Student: The target is the DUF4830 domain-containing protein from Paenibacillus.

Target sequence: MKTGRAALLIFLLLAACNGSGEVQVPREHSLAKSYLEDKGYRVLSYEGEVQSYELTKDVLKKLPGKIVWGLQSVDPDRYLGKMIRVQKFVVKGHPLSKGKVDVYVYENEGEPFGGTSFPQDQYGSAGSGWSLDGKTLEEVHSVSFPDWREAWQEKYGS

Starting minibinder: MTDAQARRLLELVAERLEEGKEKQDKPFAEHQIKTIRRALDSDDPEARRALVEFYKEDFPDLYEEVMG

Tutor: All structures and binding outcomes here are computed predictions, not measurements.

Student: What does H31E+F54G+Y55F do to the binder?

Tutor: It ranks far lower than the start, and the pose shifts. E31 loses histidine's contact with target W130 and sits near the like-charged D102, while G54 gives up target I67 and F145. Repulsion and lost packing may both contribute.

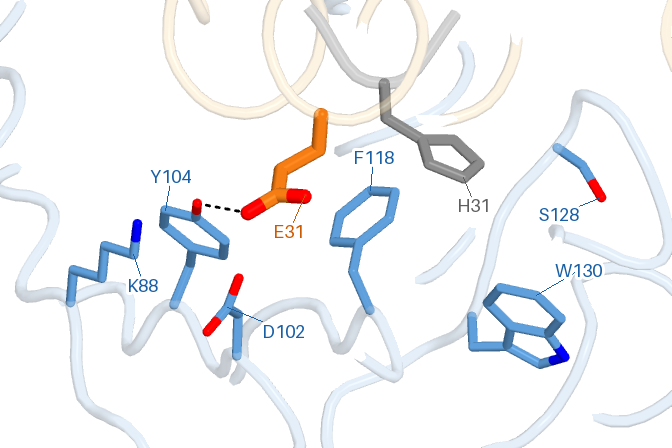
H31E near target D102, Y104, F118 and W130, with the old side chain gray, the new orange and target residues blue. In every panel, a dashed line is a polar contact in that particular model; the description keeps to bonds found in a majority of the models.

Student: And A29I+R38Y+A50M?

Tutor: That also ranks lower than the start. In helix 2, I29 still meets target P64, but Y38 only grazes target Y123. M50 makes no lasting contact. Binder D58 also loses its salt bridge to target R149, a possible cost.

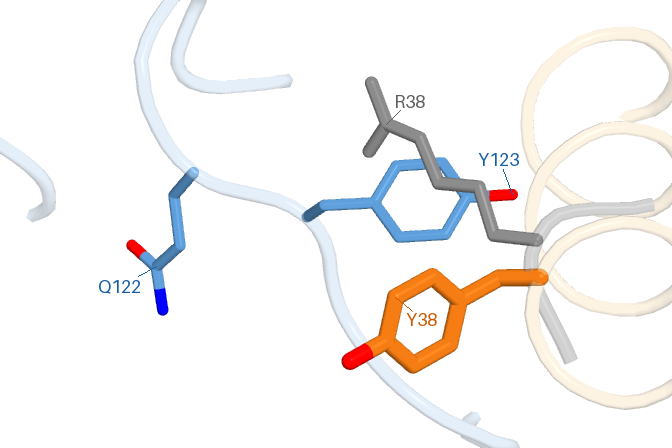
R38Y beside target Q122 and Y123.

Student: How about L17F+E53Q?

Tutor: The rank is about the same, so the start remains the working design. The larger F17 reaches target L63 from helix 1 without evident benefit, and binder position 53 stays at the fringe of target R149.

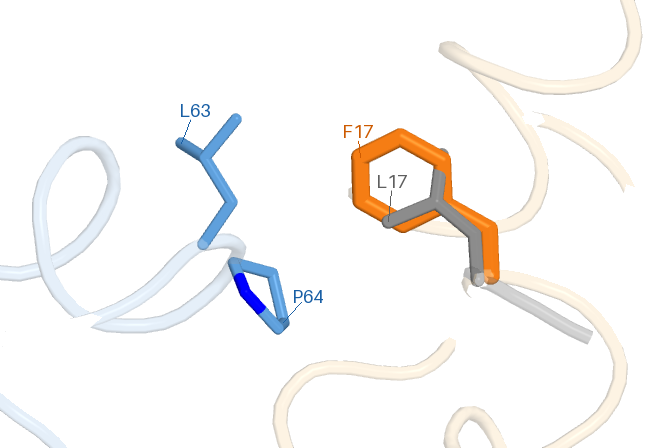
L17F beside target L63 and P64.

Student: What comes of F28M+R49A?

Tutor: This step ranks higher and becomes the working design. In helix 2, M28 keeps target P64, I67, V68 and F118, trading L71, T116 and G129 for S128. Flexible methionine may fit this hydrophobic patch better than a rigid ring, although R49A, away from the interface, could also contribute.

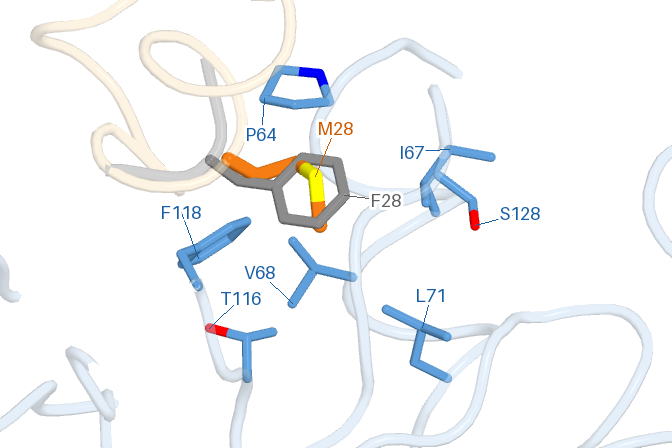
F28M among target P64, I67, V68 and F118.

Student: And K23E+Y55F?

Tutor: It ranks higher, and both changes carry forward. In helix 3, F55 keeps tyrosine's contact with target L63, a nonpolar neighbor that may suit a ring without a hydroxyl. Loop residue E23 loses lysine's faint target contacts. Neither change is tested alone, so the credit is uncertain.

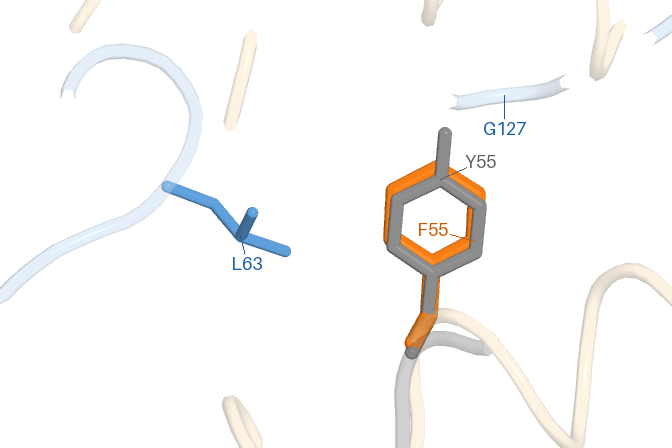
Y55F beside target L63 and G127.

Student: What about Q32L+R38Y?

Tutor: It ranks level with the working design and is not kept. L32 loses glutamine's hydrogen bond to the backbone of target G127, while Y38 settles against target Y123 and G124. Loss and gain may cancel.

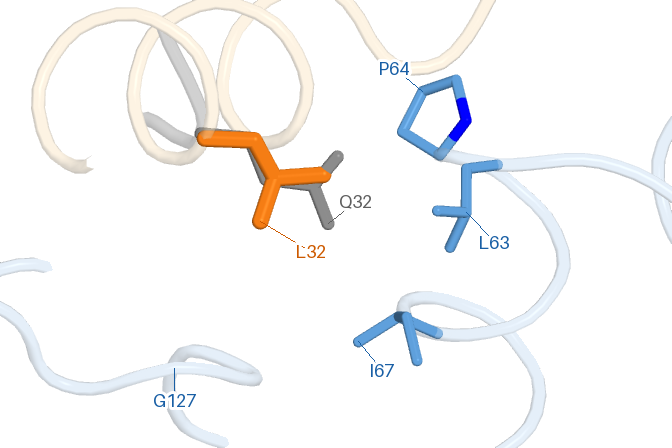
Q32L near target P64, I67 and G127.

Student: Does E46A+E64R matter?

Tutor: The rank hardly moves, so the working design stands. These positions, in binder helices 3 and 4, have no stable contact with the target before or after.

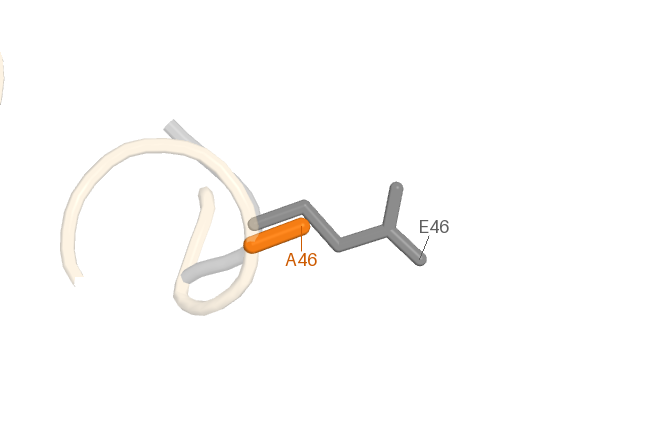
E46A, with no target residue close enough to draw.

Student: How does F54M+F59I fare?

Tutor: It ranks far lower. M54 keeps target G127 and F145 but loses I67 and S128, and loop residue I59 no longer reaches target L63. The broad rings probably cover surface that these replacements cannot.

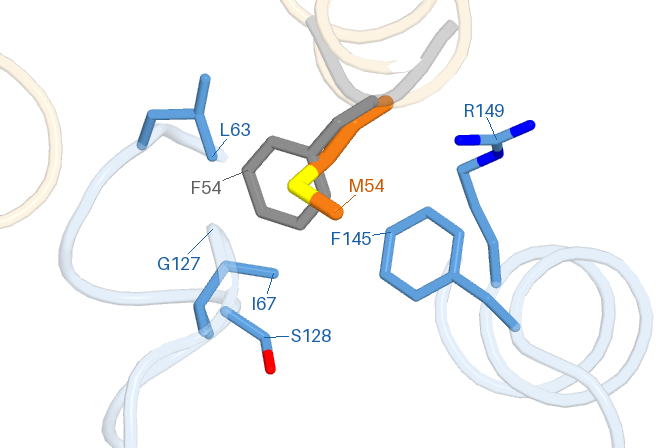
F54M near target I67, G127, S128 and F145.

Student: And H31I+F54E?

Tutor: This pair ranks lower, with a shifted pose. I31 cannot make histidine's hydrogen bond to the backbone of target A126. E54 leaves the site between target I67 and F145 for a salt bridge with K66, which apparently does not compensate.

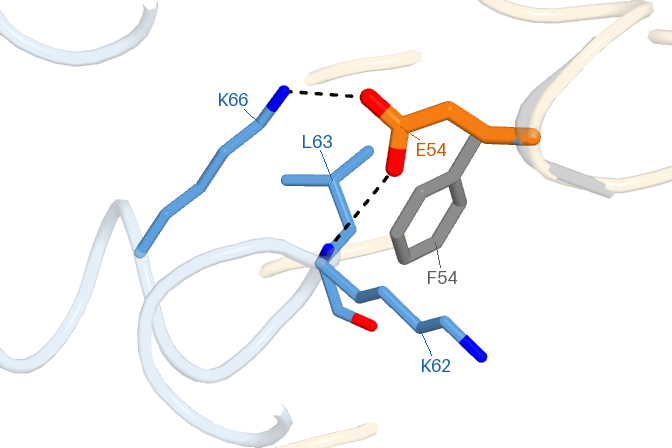
F54E near target K62, L63 and K66, with the old binder laid onto the new pose.

Student: What happens with Q24S+Q32M+K34R?

Tutor: The design ranks higher, and all three changes are kept. M32 exchanges a hydrogen bond to target G127 for contact with I67, while still touching P64. Loop residue S24 preserves the backbone bond to target Q51, and R34 stays off the interface. Extra hydrophobic packing is a plausible reason, though this step does not isolate it.

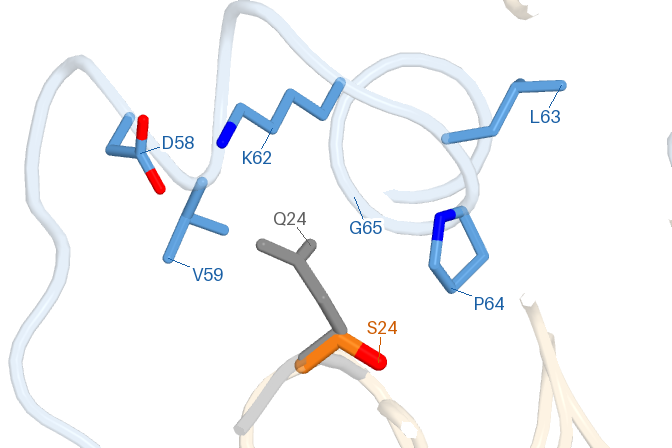
Q24S near target V59, L63, P64 and G65.

Student: And M32F+F55Y?

Tutor: It ranks about the same, and neither is adopted. F32 adds target L63 and S128, and Y55 keeps L63. Meanwhile binder M28 loses target I67 and binder F59 loses L63, so the extra bulk may merely redistribute packing.

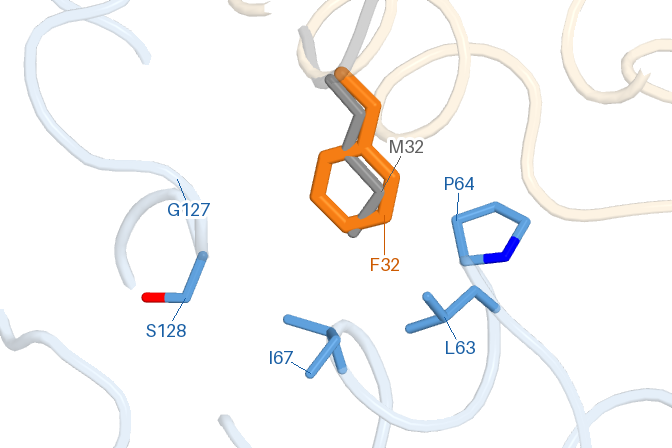
M32F among target L63, P64, I67 and S128.

Student: What does F54V+F55W do?

Tutor: It ranks lower. The small V54 keeps target F145 but loses I67, G127 and S128. W55 spreads onto target I67 and F145, yet seems a poor substitute for a ring at binder position 54.

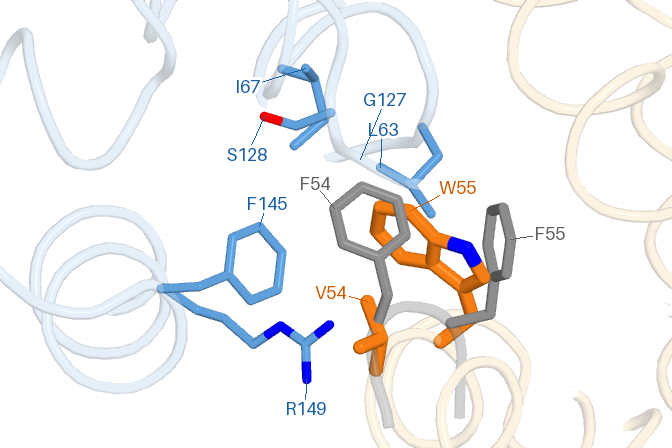
F54V+F55W near target L63, I67, G127 and F145.

Student: How about E53D+F55I+D58L?

Tutor: That ranks far below the working design. Along helix 3, D53 loses only a marginal contact, but I55 lets go of target L63, and L58 gains target F145 while losing the salt bridge to K66. Those two larger losses are the likelier causes.

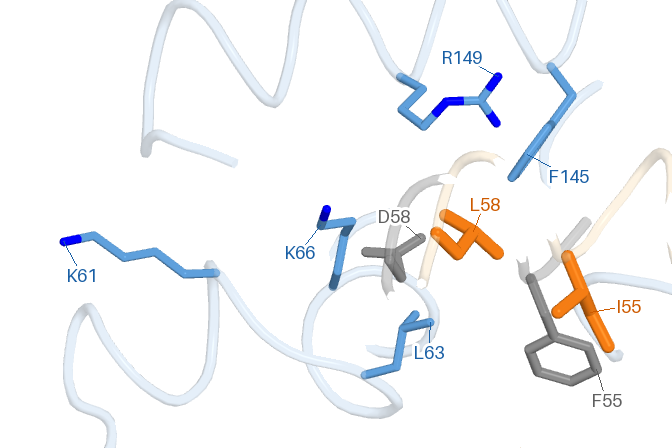
F55I+D58L near target L63, K66 and F145.

Student: And A29R+F55W?

Tutor: This step ranks far lower. R29 leans against target P64 and W55 retains target L63, while the binder loop rearranges, with S24 leaving P64. Crowding is possible, but the contacts do not explain so large a drop.

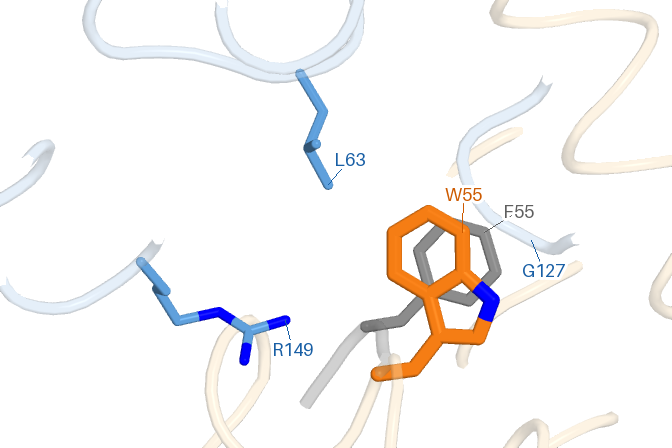
F55W beside target L63, G127 and R149.

Student: Where does E22V+D58L rank?

Tutor: Lower. Loop residue V22 gains target P64, and L58 gains target I67 and F145, but the salt bridge to target K66 disappears again. That charge pair may be worth more than the added nonpolar contact.

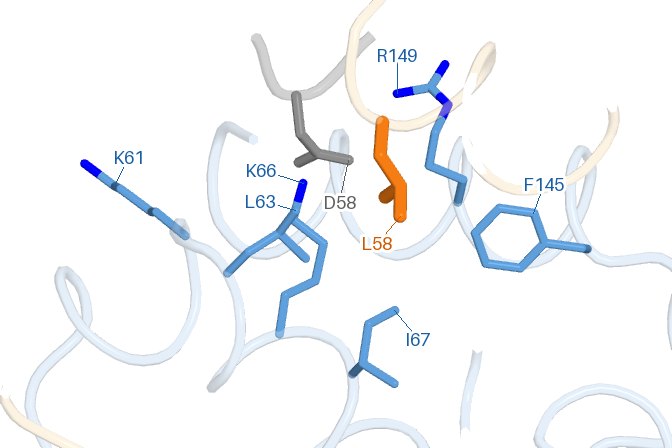
D58L near target L63, K66, I67 and F145.

Student: What about D25W+L51S?

Tutor: It ranks far lower. In the loop, W25 touches a broad stretch of the target but loses aspartate's hydrogen bonds to target Y53 and Y106. Binder K26 also loses its backbone bond to target Q51. S51 gives up only faint contacts, though replacing leucine could unsettle helix 3.

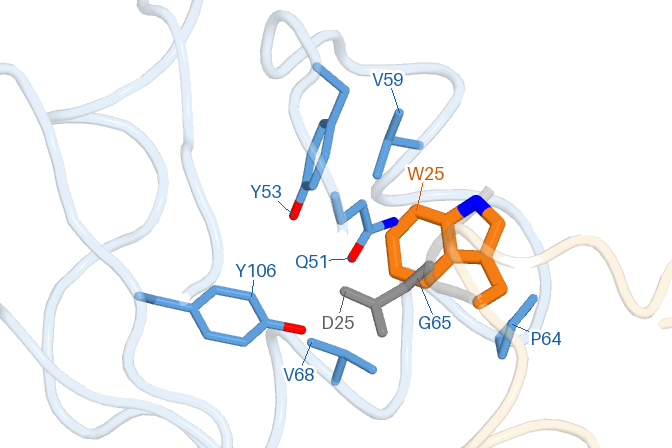
D25W among target Q51, Y53, V68 and Y106.

Student: And R38S+D58L?

Tutor: The result is a far lower rank. The short S38 loses arginine's hydrogen bond to the backbone of target Q122, and L58 cannot pair with target K66. Each design carrying D58L falls, which implicates that change, although it never appears alone.

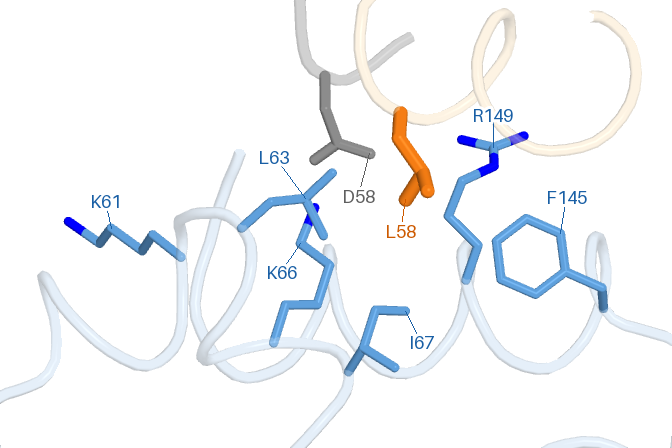
D58L near target L63, K66, F145 and R149.

Student: How does D25N+R34K compare?

Tutor: It ranks about equal, leaving the working design in place. N25 keeps the hydrogen bonds to target Y53 and Y106, and K34 remains off the interface. This suggests that binder position 25 needs hydrogen bonding more than a negative charge.

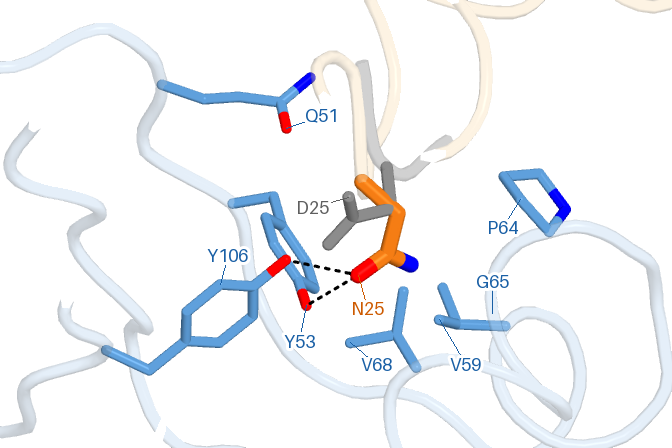
D25N among target Q51, Y53, V68 and Y106.

Student: And L9F+S24I+G68S?

Tutor: It ranks lower. I24 leaves target P64 for Y53 and V59, and its backbone bond to target Q51 passes to binder D25. Binder F9 and S68 make no lasting target contact. The loop adjustment may be unfavorable, but effects on the binder's own fold are also possible.

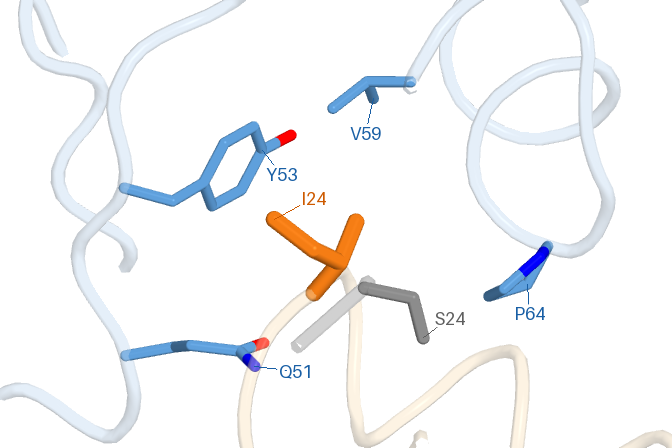
S24I near target Q51, Y53, V59 and P64.

Student: Which design is best overall?

Tutor: The one carrying K23E+Q24S+F28M+Q32M+K34R+R49A+Y55F. It ranks far higher than the start, and its interface is predicted with confidence.

Final sequence: MTDAQARRLLELVAERLEEGKEESDKPMAEHMIRTIRRALDSDDPEARAALVEFFKEDFPDLYEEVMG

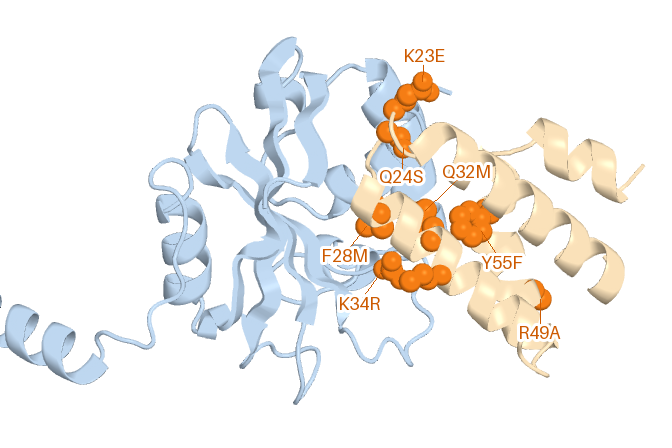
The final complex, with the target pale blue, the binder pale orange and side chains that differ from the start as orange spheres.

Student: So what does this target want from a binder?

Tutor: The predictions favor a hydrophobic center with polar anchors around it. Flexible methionines at binder positions 28 and 32 cover target P64 and I67. Binder F54 lies against target I67 and F145, and every design replacing it ranks lower. Binder F55 and F59 meet target L63, with tyrosine also tolerated at 55 alongside M32F.

Around that center, they favor aspartate or asparagine at binder position 25 for target Y53 and Y106, and a loop backbone that bonds to target Q51. Binder H31 bonds to the target backbone at A126 and G129, and binder R38 at Q122, though tyrosine can be tolerated at 38. Binder E57 and D58 pair with target R149 and K66.

Since the changes come in groups, the warnings are inferences: avoid tryptophan at binder positions 25 and 55, an acid at 31, losing the rings at 54, 55 or 59, and trading the salt bridge at 58 for more hydrophobic contact.